# Fitting a nanobody to a DUF1905 domain

A site that mixes aromatic rings with lysines and arginines poses a chemical problem: a binder must cover the nonpolar surfaces without leaving nearby charges buried and unpaired. The target here, a DUF1905 domain-containing protein from Propionibacteriales, presented such a site to a nanobody. All structures and binding effects described below were computed, and none was measured.

Target sequence: MEDFSFTAELWQWEAQTTSSWFFVSLPADLADDLRMEAGPPRGFGSIRVEVVIGSSVWKTSVFPSDGTFVLPVKKPVRVKEGIDPGDTVEVSVRPIDD

Starting nanobody: QVQLVESGGGLVQPGGSLRLSCAASGFSLRSLDNYWVRQAPGKGPEWLSHMSKNGDETKYTDSVKGRFTISRDNAKNTLYLQMNSLKPDDTAVYYCVAWDDEGSDFLYWGQGTQVTVSS

The predicted pose of the binder on its target:
């Protein structure tokens, strides 16, 4: 499977002061390439991916949003890599069929 | 096999109420955090409500706080969303989601149920 690399800003989904959801958004042209590489979509049209940020490697799903995908970044990764909302993050994703 | 199945959606007038259900099979809802998420046409996902895996903490986005209530029946392995005082802006597909931000890579979601709020 092909790796897709990009930079994006980490942002917090603001619903309440205690929200725990943090995302990066994929560039729109990369989203098209990802859809073509991935097989049939899963729930919400999501795609399973393996993600690399810094030294962190984990599996998650990207979800359709506003013509592209959003990627949730879980707390252990945010803590390990020392990243907060507003930071620019180098991200690599690879579609997986698990 | 793992499955989440939402039900209870439909067409309702403004000011009305609906109760959504999400029946889980193949895993226990209380083993993961549980969420209700909605997606209106052409918009990103909106995380509406969260219930912690042990059930002792619930959270709501500001747009639904006071109108929507998340609950769970562990014996039936079913998550609920009681929606009151519905507005046209609540029109969306509603999904239940089970996920553990702290460690597990497991993320389960359903196919969604349509809620339409219109005169």
């Amino acid at each position: 499977m092909e790796d897709f690399s990009f930079t994006a800003e980490l942002w917090q989904w603001e619903a309440q002061t205690t929200s725990s959801w943090f995302f990066v958004s994929l560039p729109a042209d990369l989203a098209d390439d990802l859809r073509m590489e991935a097989g049939p979509p899963r729930g919400f049209g999501s795609i399973r991916v393996e993600v690399v940020i810094g030294s962190s490697v984990w599996k998650t799903s990207v979800f359709p949003s506003d013509g592209t995908f959003v990627l949730p970044v879980k707390k252990p990764v945010r803590v390990k890599e020392g990243i907060d909302p507003g930071d620019t993050v180098e991200v690599s994703v690879r579609p997986i069929d698990d | 096999q793992v499955q989440l199945v939402e039900s209870g959606g439909g067409l309702v007038q403004p000011g009305g109420s609906l109760r959504l259900s999400c029946a889980a099979s193949g895993f226990s809802l209380r083993s993961l955090d549980n969420y209700w998420v909605r997606q209106a046409p052409g918009k990103g996902p909106e995380w509406l409500s969260h219930m912690s895996k042990n059930g002792d903490e619930t959270k709501y986005t500001d747009s639904v706080k006071g109108r929507f209530t998340i609950s769970r029946d562990n014996a039936k392995n079913t998550l609920y969303l009681q929606m009151n005082s519905l507005k046209p802006d609540d029109t969306a597909v509603y999904y239940c989601v089970a996920w553990d931000d702290e460690g597990s890579d497991f993320l389960y979601w359903g196919q969604g149920t349509q809620v339409t709020v219109s005169s």

Numbering runs sequentially along each chain, without an antibody scheme. Each trial applied script-chosen changes to the best binder so far, called the parent sequence.

## Trial 1: p.Glu102Gly and p.Leu107Trp

In the binder's CDR3 loop, Glu102 grazed target Lys75 and Pro76, while Leu107 rested against target Ser61 and Phe63. The variant was predicted to bind about as well as the parent sequence and was not kept. Trp107 reached target Trp21, Phe23, Phe63 and Pro72, but this broader packing, combined with Gly102, brought no net gain.

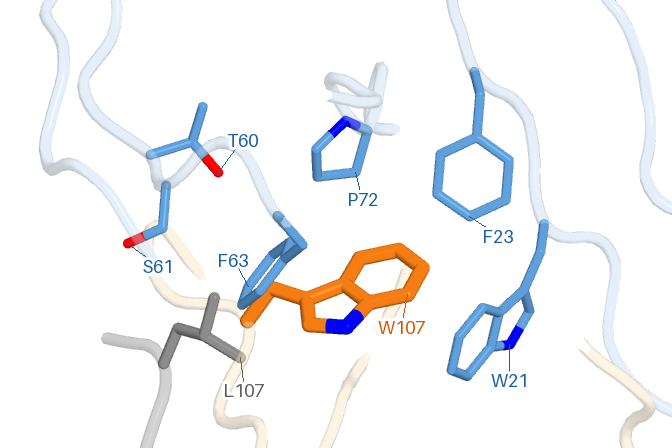
The p.Leu107Trp change near target Trp21, Phe23 and Phe63, with the old side chain gray, the new one orange and target residues blue. The close-ups each come from a single predicted structure, whose polar contacts are dashed; the text counts only contacts that most of the models share.

## Trial 2: p.Ser104Pro, p.Phe106Ser and p.Tyr108His

None of the original CDR3 residues touched the target steadily. Judged against the parent sequence, the changes improved predicted binding and were carried forward. In a shifted pose, Pro104 and Ser106 made backbone-to-backbone hydrogen bonds with target Lys59, and Ser106 also bonded to target Thr60 and touched Lys74. His108 made no steady contact, so pairing with the target strand probably explained the gain.

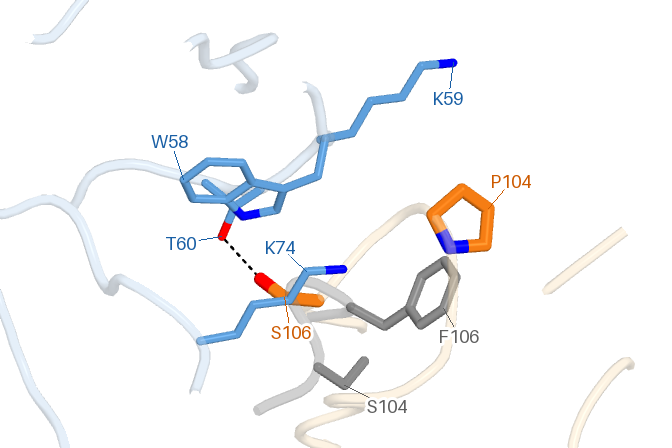
The p.Phe106Ser and p.Ser104Pro changes near target Lys59 and Thr60, with the old binder superimposed on the new pose.

## Trial 3: p.Val97Glu, p.Asp105Tyr and p.Ser106Phe

In CDR3, Val97 touched target Phe44, Asp105 formed a salt bridge with target Arg48, and Ser106 bonded to the target strand. Predicted engagement waned sharply. No reliable complex emerged, perhaps because a charge entered a nonpolar contact while rings displaced polar groups.

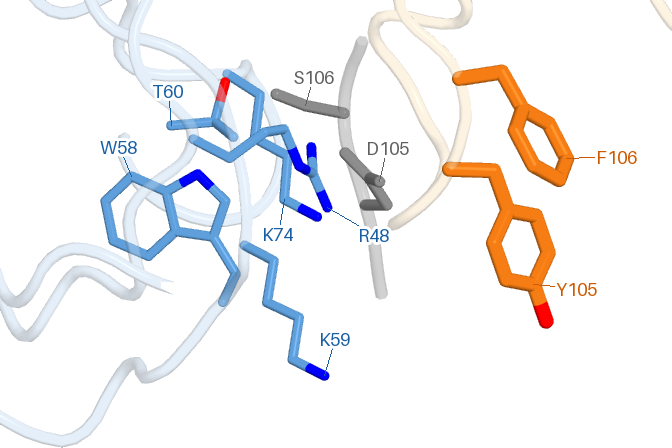
The p.Asp105Tyr and p.Ser106Phe changes near target Arg48 and Thr60.

## Trial 4: p.His50Asn, p.Asp101Ala and p.Pro104Trp

His50 in CDR2 brushed target Ser19. In CDR3, Asp101 touched target Pro76 and Pro104 bonded to target Lys59. Following these changes, the target was expected to be bound far worse. The binder could not be placed confidently, though losing proline's rigidity may have loosened the loop.

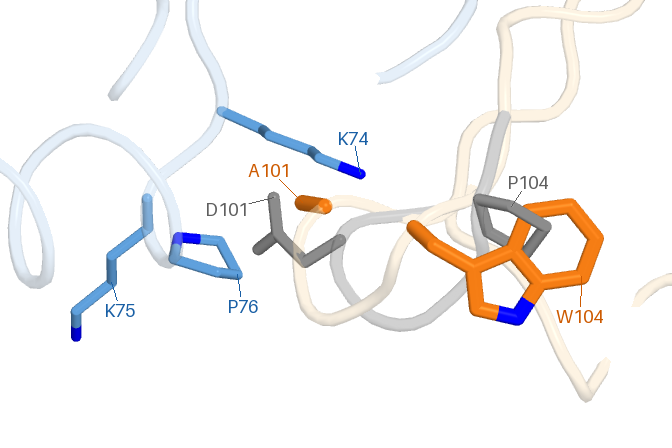
The p.Pro104Trp and p.Asp101Ala changes near target Lys74 and Pro76.

## Trial 5: p.Asp101Tyr and p.Pro104Val

Binder Asp101 lay against target Pro76, and Pro104 held the backbone of target Lys59. The predicted effect on engagement was a large reduction. Tyr101 gained contacts including target Trp21 and Pro72, but Val104 lacked the strand bond, and the shifted framework lost contacts with target Phe44. The losses apparently outweighed the gains.

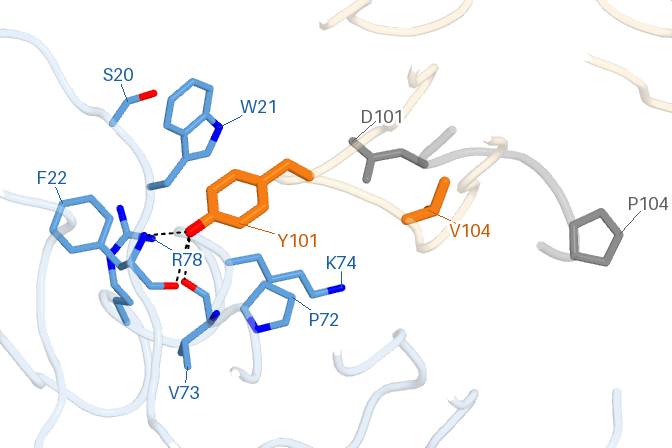
The p.Asp101Tyr and p.Pro104Val changes near target Trp21 and Pro72, with the old binder superimposed on the new pose.

## Trial 6: p.His50Arg and p.Glu57His

In CDR2, His50 grazed target Ser19 and Glu57 touched target Thr18. The variant was predicted to bind worse. Arg50 settled against Ser19, but His57 lacked steady contact. The pose shifted, costing contacts with target Gly43 and Phe44, which new bonds to target Lys75 seemingly could not offset.

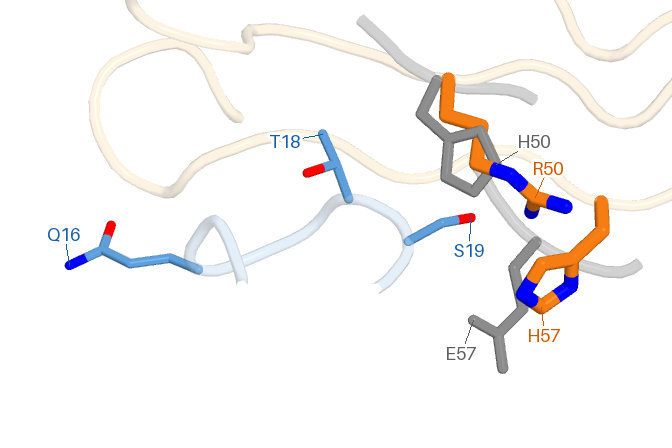
The p.His50Arg and p.Glu57His changes near target Thr18 and Ser19.

## Trial 7: p.Trp99Tyr and p.Asp100Ser

In CDR3, Trp99 covered target Trp21, Pro72 and Lys74, while Asp100 skimmed that lysine. Judged against the parent sequence, the pair greatly improved predicted binding and was carried forward. Tyr99 kept the Trp21 and Pro72 contacts, and the backbones of binder Val2 and Leu107 gained hydrogen bonds to target Arg42 and Ser61, respectively. Although other contacts lapsed, the smaller ring may have let the binder seat better. Neither change was tested alone.

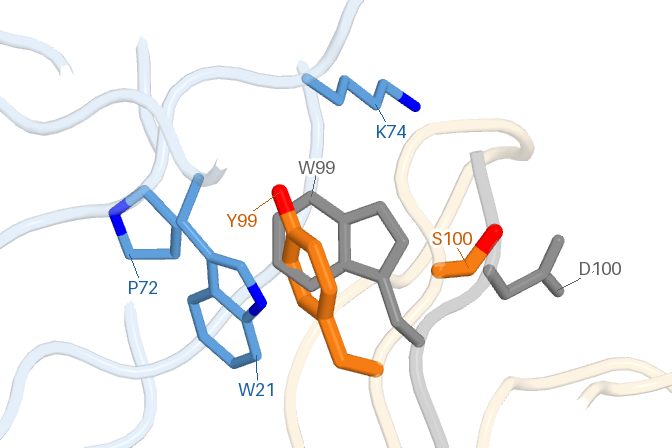
The p.Trp99Tyr and p.Asp100Ser changes near target Trp21, Pro72 and Lys74.

## Trial 8: p.Tyr35Asn, p.Tyr99Arg and p.Glu102Gln

Binder Tyr35, in CDR1, and Tyr99 both leaned on target Trp21, while Glu102 made only glancing contact. Modelled engagement fell steeply, leaving no dependable pose. Removing both rings probably uncovered Trp21, and arginine may have been repelled by target Lys74.

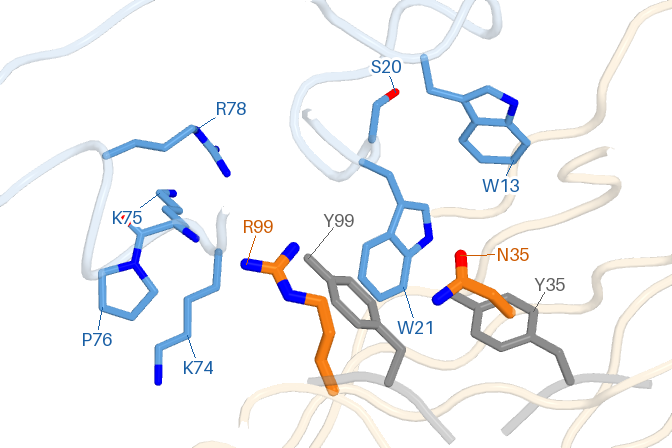
The p.Tyr99Arg and p.Tyr35Asn changes near target Trp21 and Lys74.

## Trial 9: p.Ser106Phe and p.His108Tyr

Binder Ser106 bonded to target Lys59 and Thr60, and His108 brushed target Arg48 and Ser61. Following these reversions, binding was predicted to be far worse. The pose moved, and neither new ring made steady contact, suggesting that a small polar residue at 106 suited close approach to the strand.

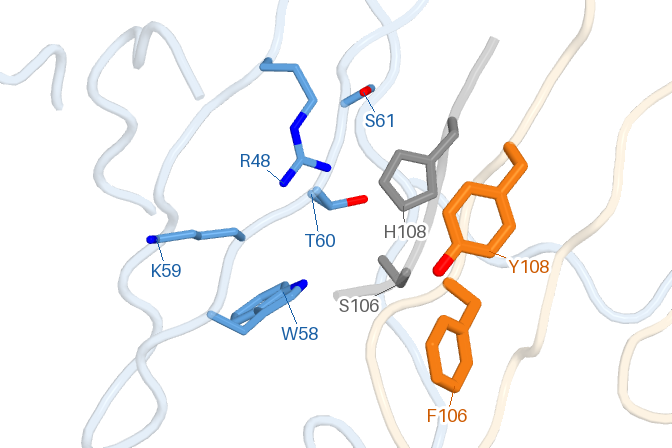
The p.Ser106Phe and p.His108Tyr changes near target Lys59, Thr60 and Ser61.

## Trial 10: p.Tyr35Met, p.Asp101Tyr, p.Gly103Glu and p.His108Gln

Binder Asp101 by now bonded to the backbone of target Lys75 and formed a salt bridge with Arg78. Binder Gly103 bonded to target Lys74, Tyr35 touched target Thr18 and Trp21, and His108 was peripheral. The computed effect was a large loss of engagement. No trustworthy pose remained, but removing the carboxylate from a basic patch plausibly contributed.

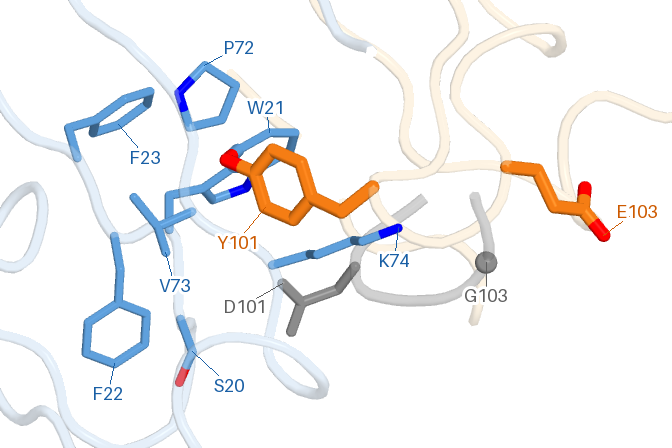
The p.Asp101Tyr and p.Gly103Glu changes near target Trp21 and Lys74.

## Trial 11: p.Tyr99Ser and p.Leu107Tyr

Binder Tyr99 and Leu107 shared target Trp21 and Pro72. The variant was predicted to bind far worse, and its placement was uncertain. Serine probably left that nonpolar surface uncovered, and a ring at 107 did not compensate.

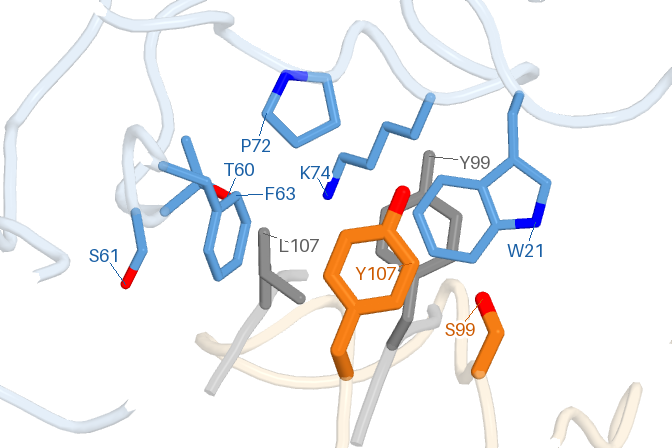
The p.Leu107Tyr and p.Tyr99Ser changes near target Trp21, Phe63 and Pro72.

## Trial 12: p.Asp101Ser and p.Asp105Leu

Binder Asp101 and Asp105 paired with target Arg78 and Arg48, respectively. Judged against the parent sequence, the changes greatly diminished predicted binding. Losing the salt bridges was the simplest explanation, although no reliable structure supported it.

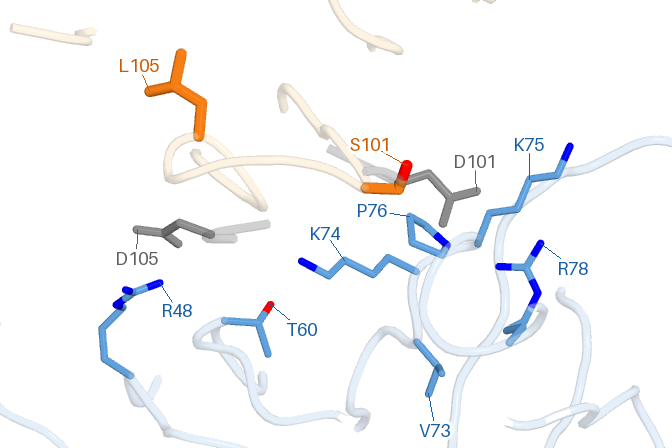
The p.Asp101Ser and p.Asp105Leu changes near target Arg48 and Arg78.

## Trial 13: p.Tyr35Phe, p.Asp101Glu, p.Gly103Met and p.Asp105Ser

Binder Tyr35 touched target Trp21, Gly103 bonded to target Lys74, and the aspartates held the target arginines. Predicted engagement dropped sharply, without a convincing pose. Keeping a negative charge at 101 was thus insufficient in this combination.

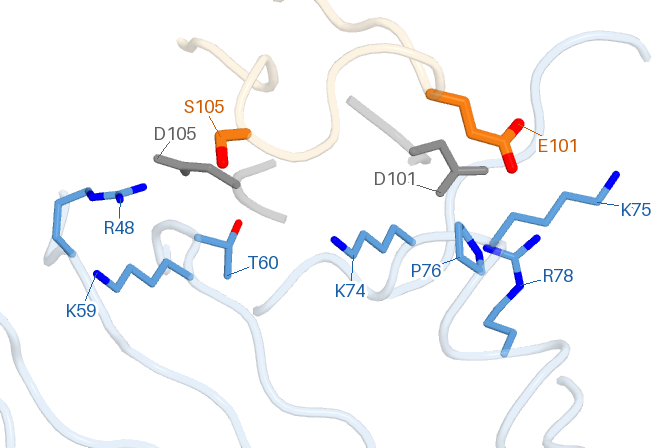
The p.Asp101Glu and p.Asp105Ser changes near target Arg48, Lys75 and Arg78.

## Trial 14: p.Tyr35Phe, p.Tyr99Ile and p.Leu107Asn

All the original binder residues pressed against target Trp21. Following the changes, the target was expected to be bound far more weakly. The geometry was unresolved, but losing a ring at 99 and introducing an amide at 107 likely spoiled nonpolar packing.

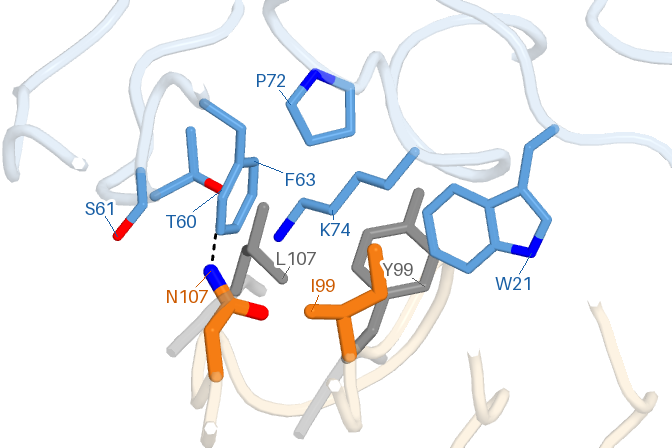
The p.Leu107Asn and p.Tyr99Ile changes near target Trp21, Phe63 and Pro72.

## Trial 15: p.Ser28Thr, p.Leu32Tyr, p.Ser100Asp and p.Glu102Tyr

Ser28 and Leu32 in CDR1 lacked steady contacts. In CDR3, Ser100 grazed target Lys74, and Glu102 grazed target Lys74 and Pro76. The predicted effect was improved engagement, and all four changes were carried forward. Only Tyr102 contacted the target steadily, lying against Lys75 and Pro76. A ring suits proline and the hydrocarbon stem of lysine, making this the likeliest contributor, though it was not isolated.

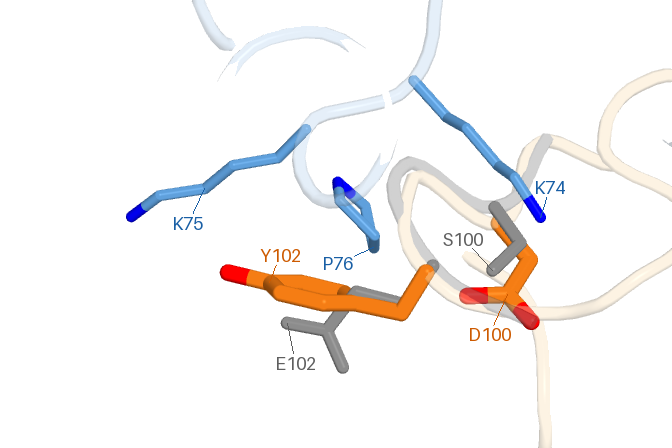
The p.Glu102Tyr and p.Ser100Asp changes near target Lys74, Lys75 and Pro76.

## Trial 16: p.His50Ser, p.Asp105Ala and p.Leu107Ser

Binder His50 touched target Thr17, Asp105 paired with target Arg48, and Leu107 covered the patch around target Phe63. The variant was predicted to bind far worse. The serines made only faint contact and Ala105 no steady one, suggesting that both charge pairing and packing suffered.

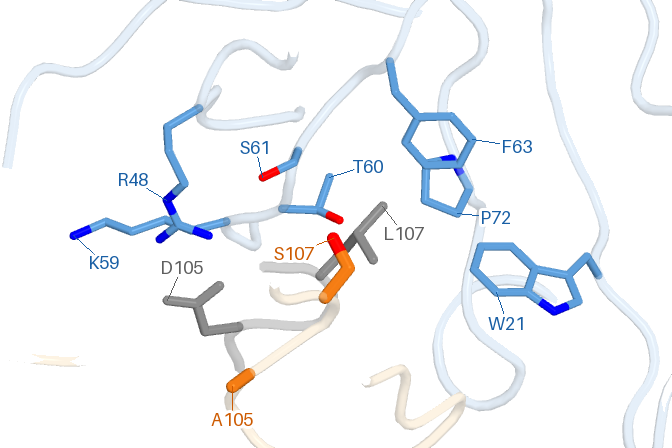
The p.Leu107Ser and p.Asp105Ala changes near target Arg48 and Phe63.

## Trial 17: p.Tyr99Asn and p.Gly103Thr

Binder Tyr99 rested on target Trp21 and Pro72, and the Gly103 backbone bonded to target Lys74. Judged against the parent sequence, the pair greatly weakened predicted binding, yielding no credible pose. Asparagine probably covered too little surface, and branched threonine may have strained the loop.

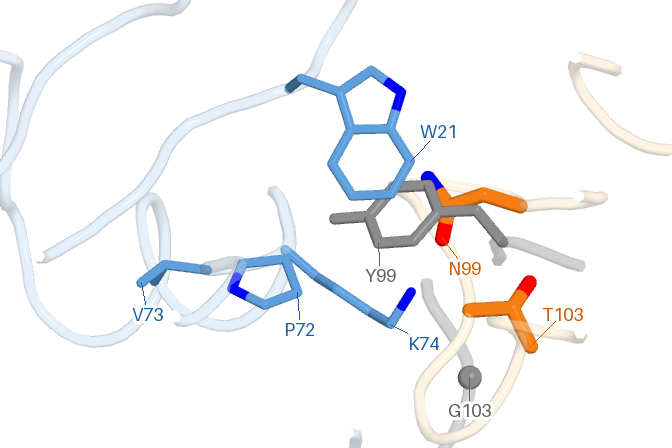
The p.Tyr99Asn and p.Gly103Thr changes near target Trp21 and Lys74.

## Trial 18: p.Tyr99Trp, p.Pro104Asp and p.Ser106Trp

Binder Tyr99 touched target Trp21 and Pro72, while Pro104 and Ser106 paired with target Lys59. Modelled engagement waned greatly. In a shifted pose, Trp99 added target Phe63 and Asp104 still bonded to Lys59, but Trp106 lay against target Arg48 and Asp98. Loss of the backbone pairing was a likely cause.

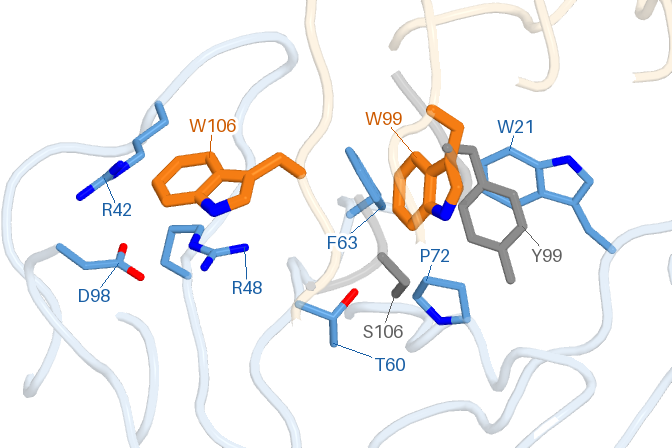
The p.Tyr99Trp and p.Ser106Trp changes near target Trp21, Arg48 and Asp98.

## The final design and what the target favored

The best design came from trial 15 and was predicted to bind far better than the start. It carried p.Ser28Thr, p.Leu32Tyr, p.Trp99Tyr, p.Glu102Tyr, p.Ser104Pro, p.Phe106Ser and p.Tyr108His, with position 100 restored to aspartate.

Final sequence: QVQLVESGGGLVQPGGSLRLSCAASGFTLRSYDNYWVRQAPGKGPEWLSHMSKNGDETKYTDSVKGRFTISRDNAKNTLYLQMNSLKPDDTAVYYCVAYDDYGPDSLHWGQGTQVTVSS

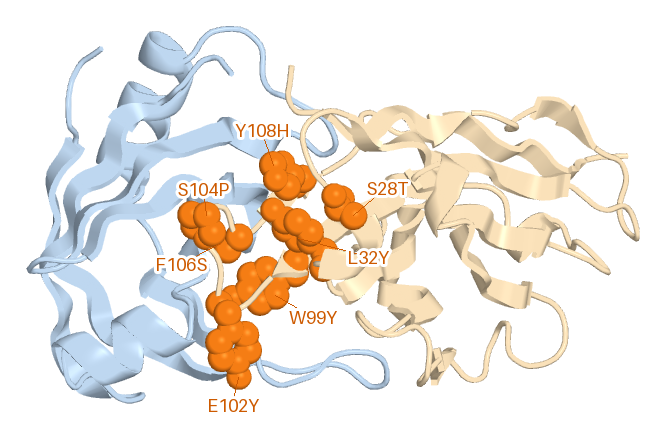
The final complex, with the target pale blue, the binder pale orange and side chains differing from the start as orange spheres.

The predictions favored a binder that matched each part of the site. Its Tyr35, Trp47, Tyr99 and Leu107 surrounded target Trp21, and framework Tyr95 and Trp109 met target Phe44. Aspartates at binder positions 101 and 105 answered target Arg78 and Arg48, while Tyr102 covered target Lys75 and Pro76. Compact residues in the loop, Gly103, Pro104 and Ser106, offered backbone hydrogen bonds to target Lys74 and Lys59.

The predictions disfavored combinations that removed the ring at 99, replaced either salt-bridging aspartate, enlarged 103 or 106, replaced Pro104, or put a small polar residue at 107. Because changes always came in groups, each single-position preference remained an inference.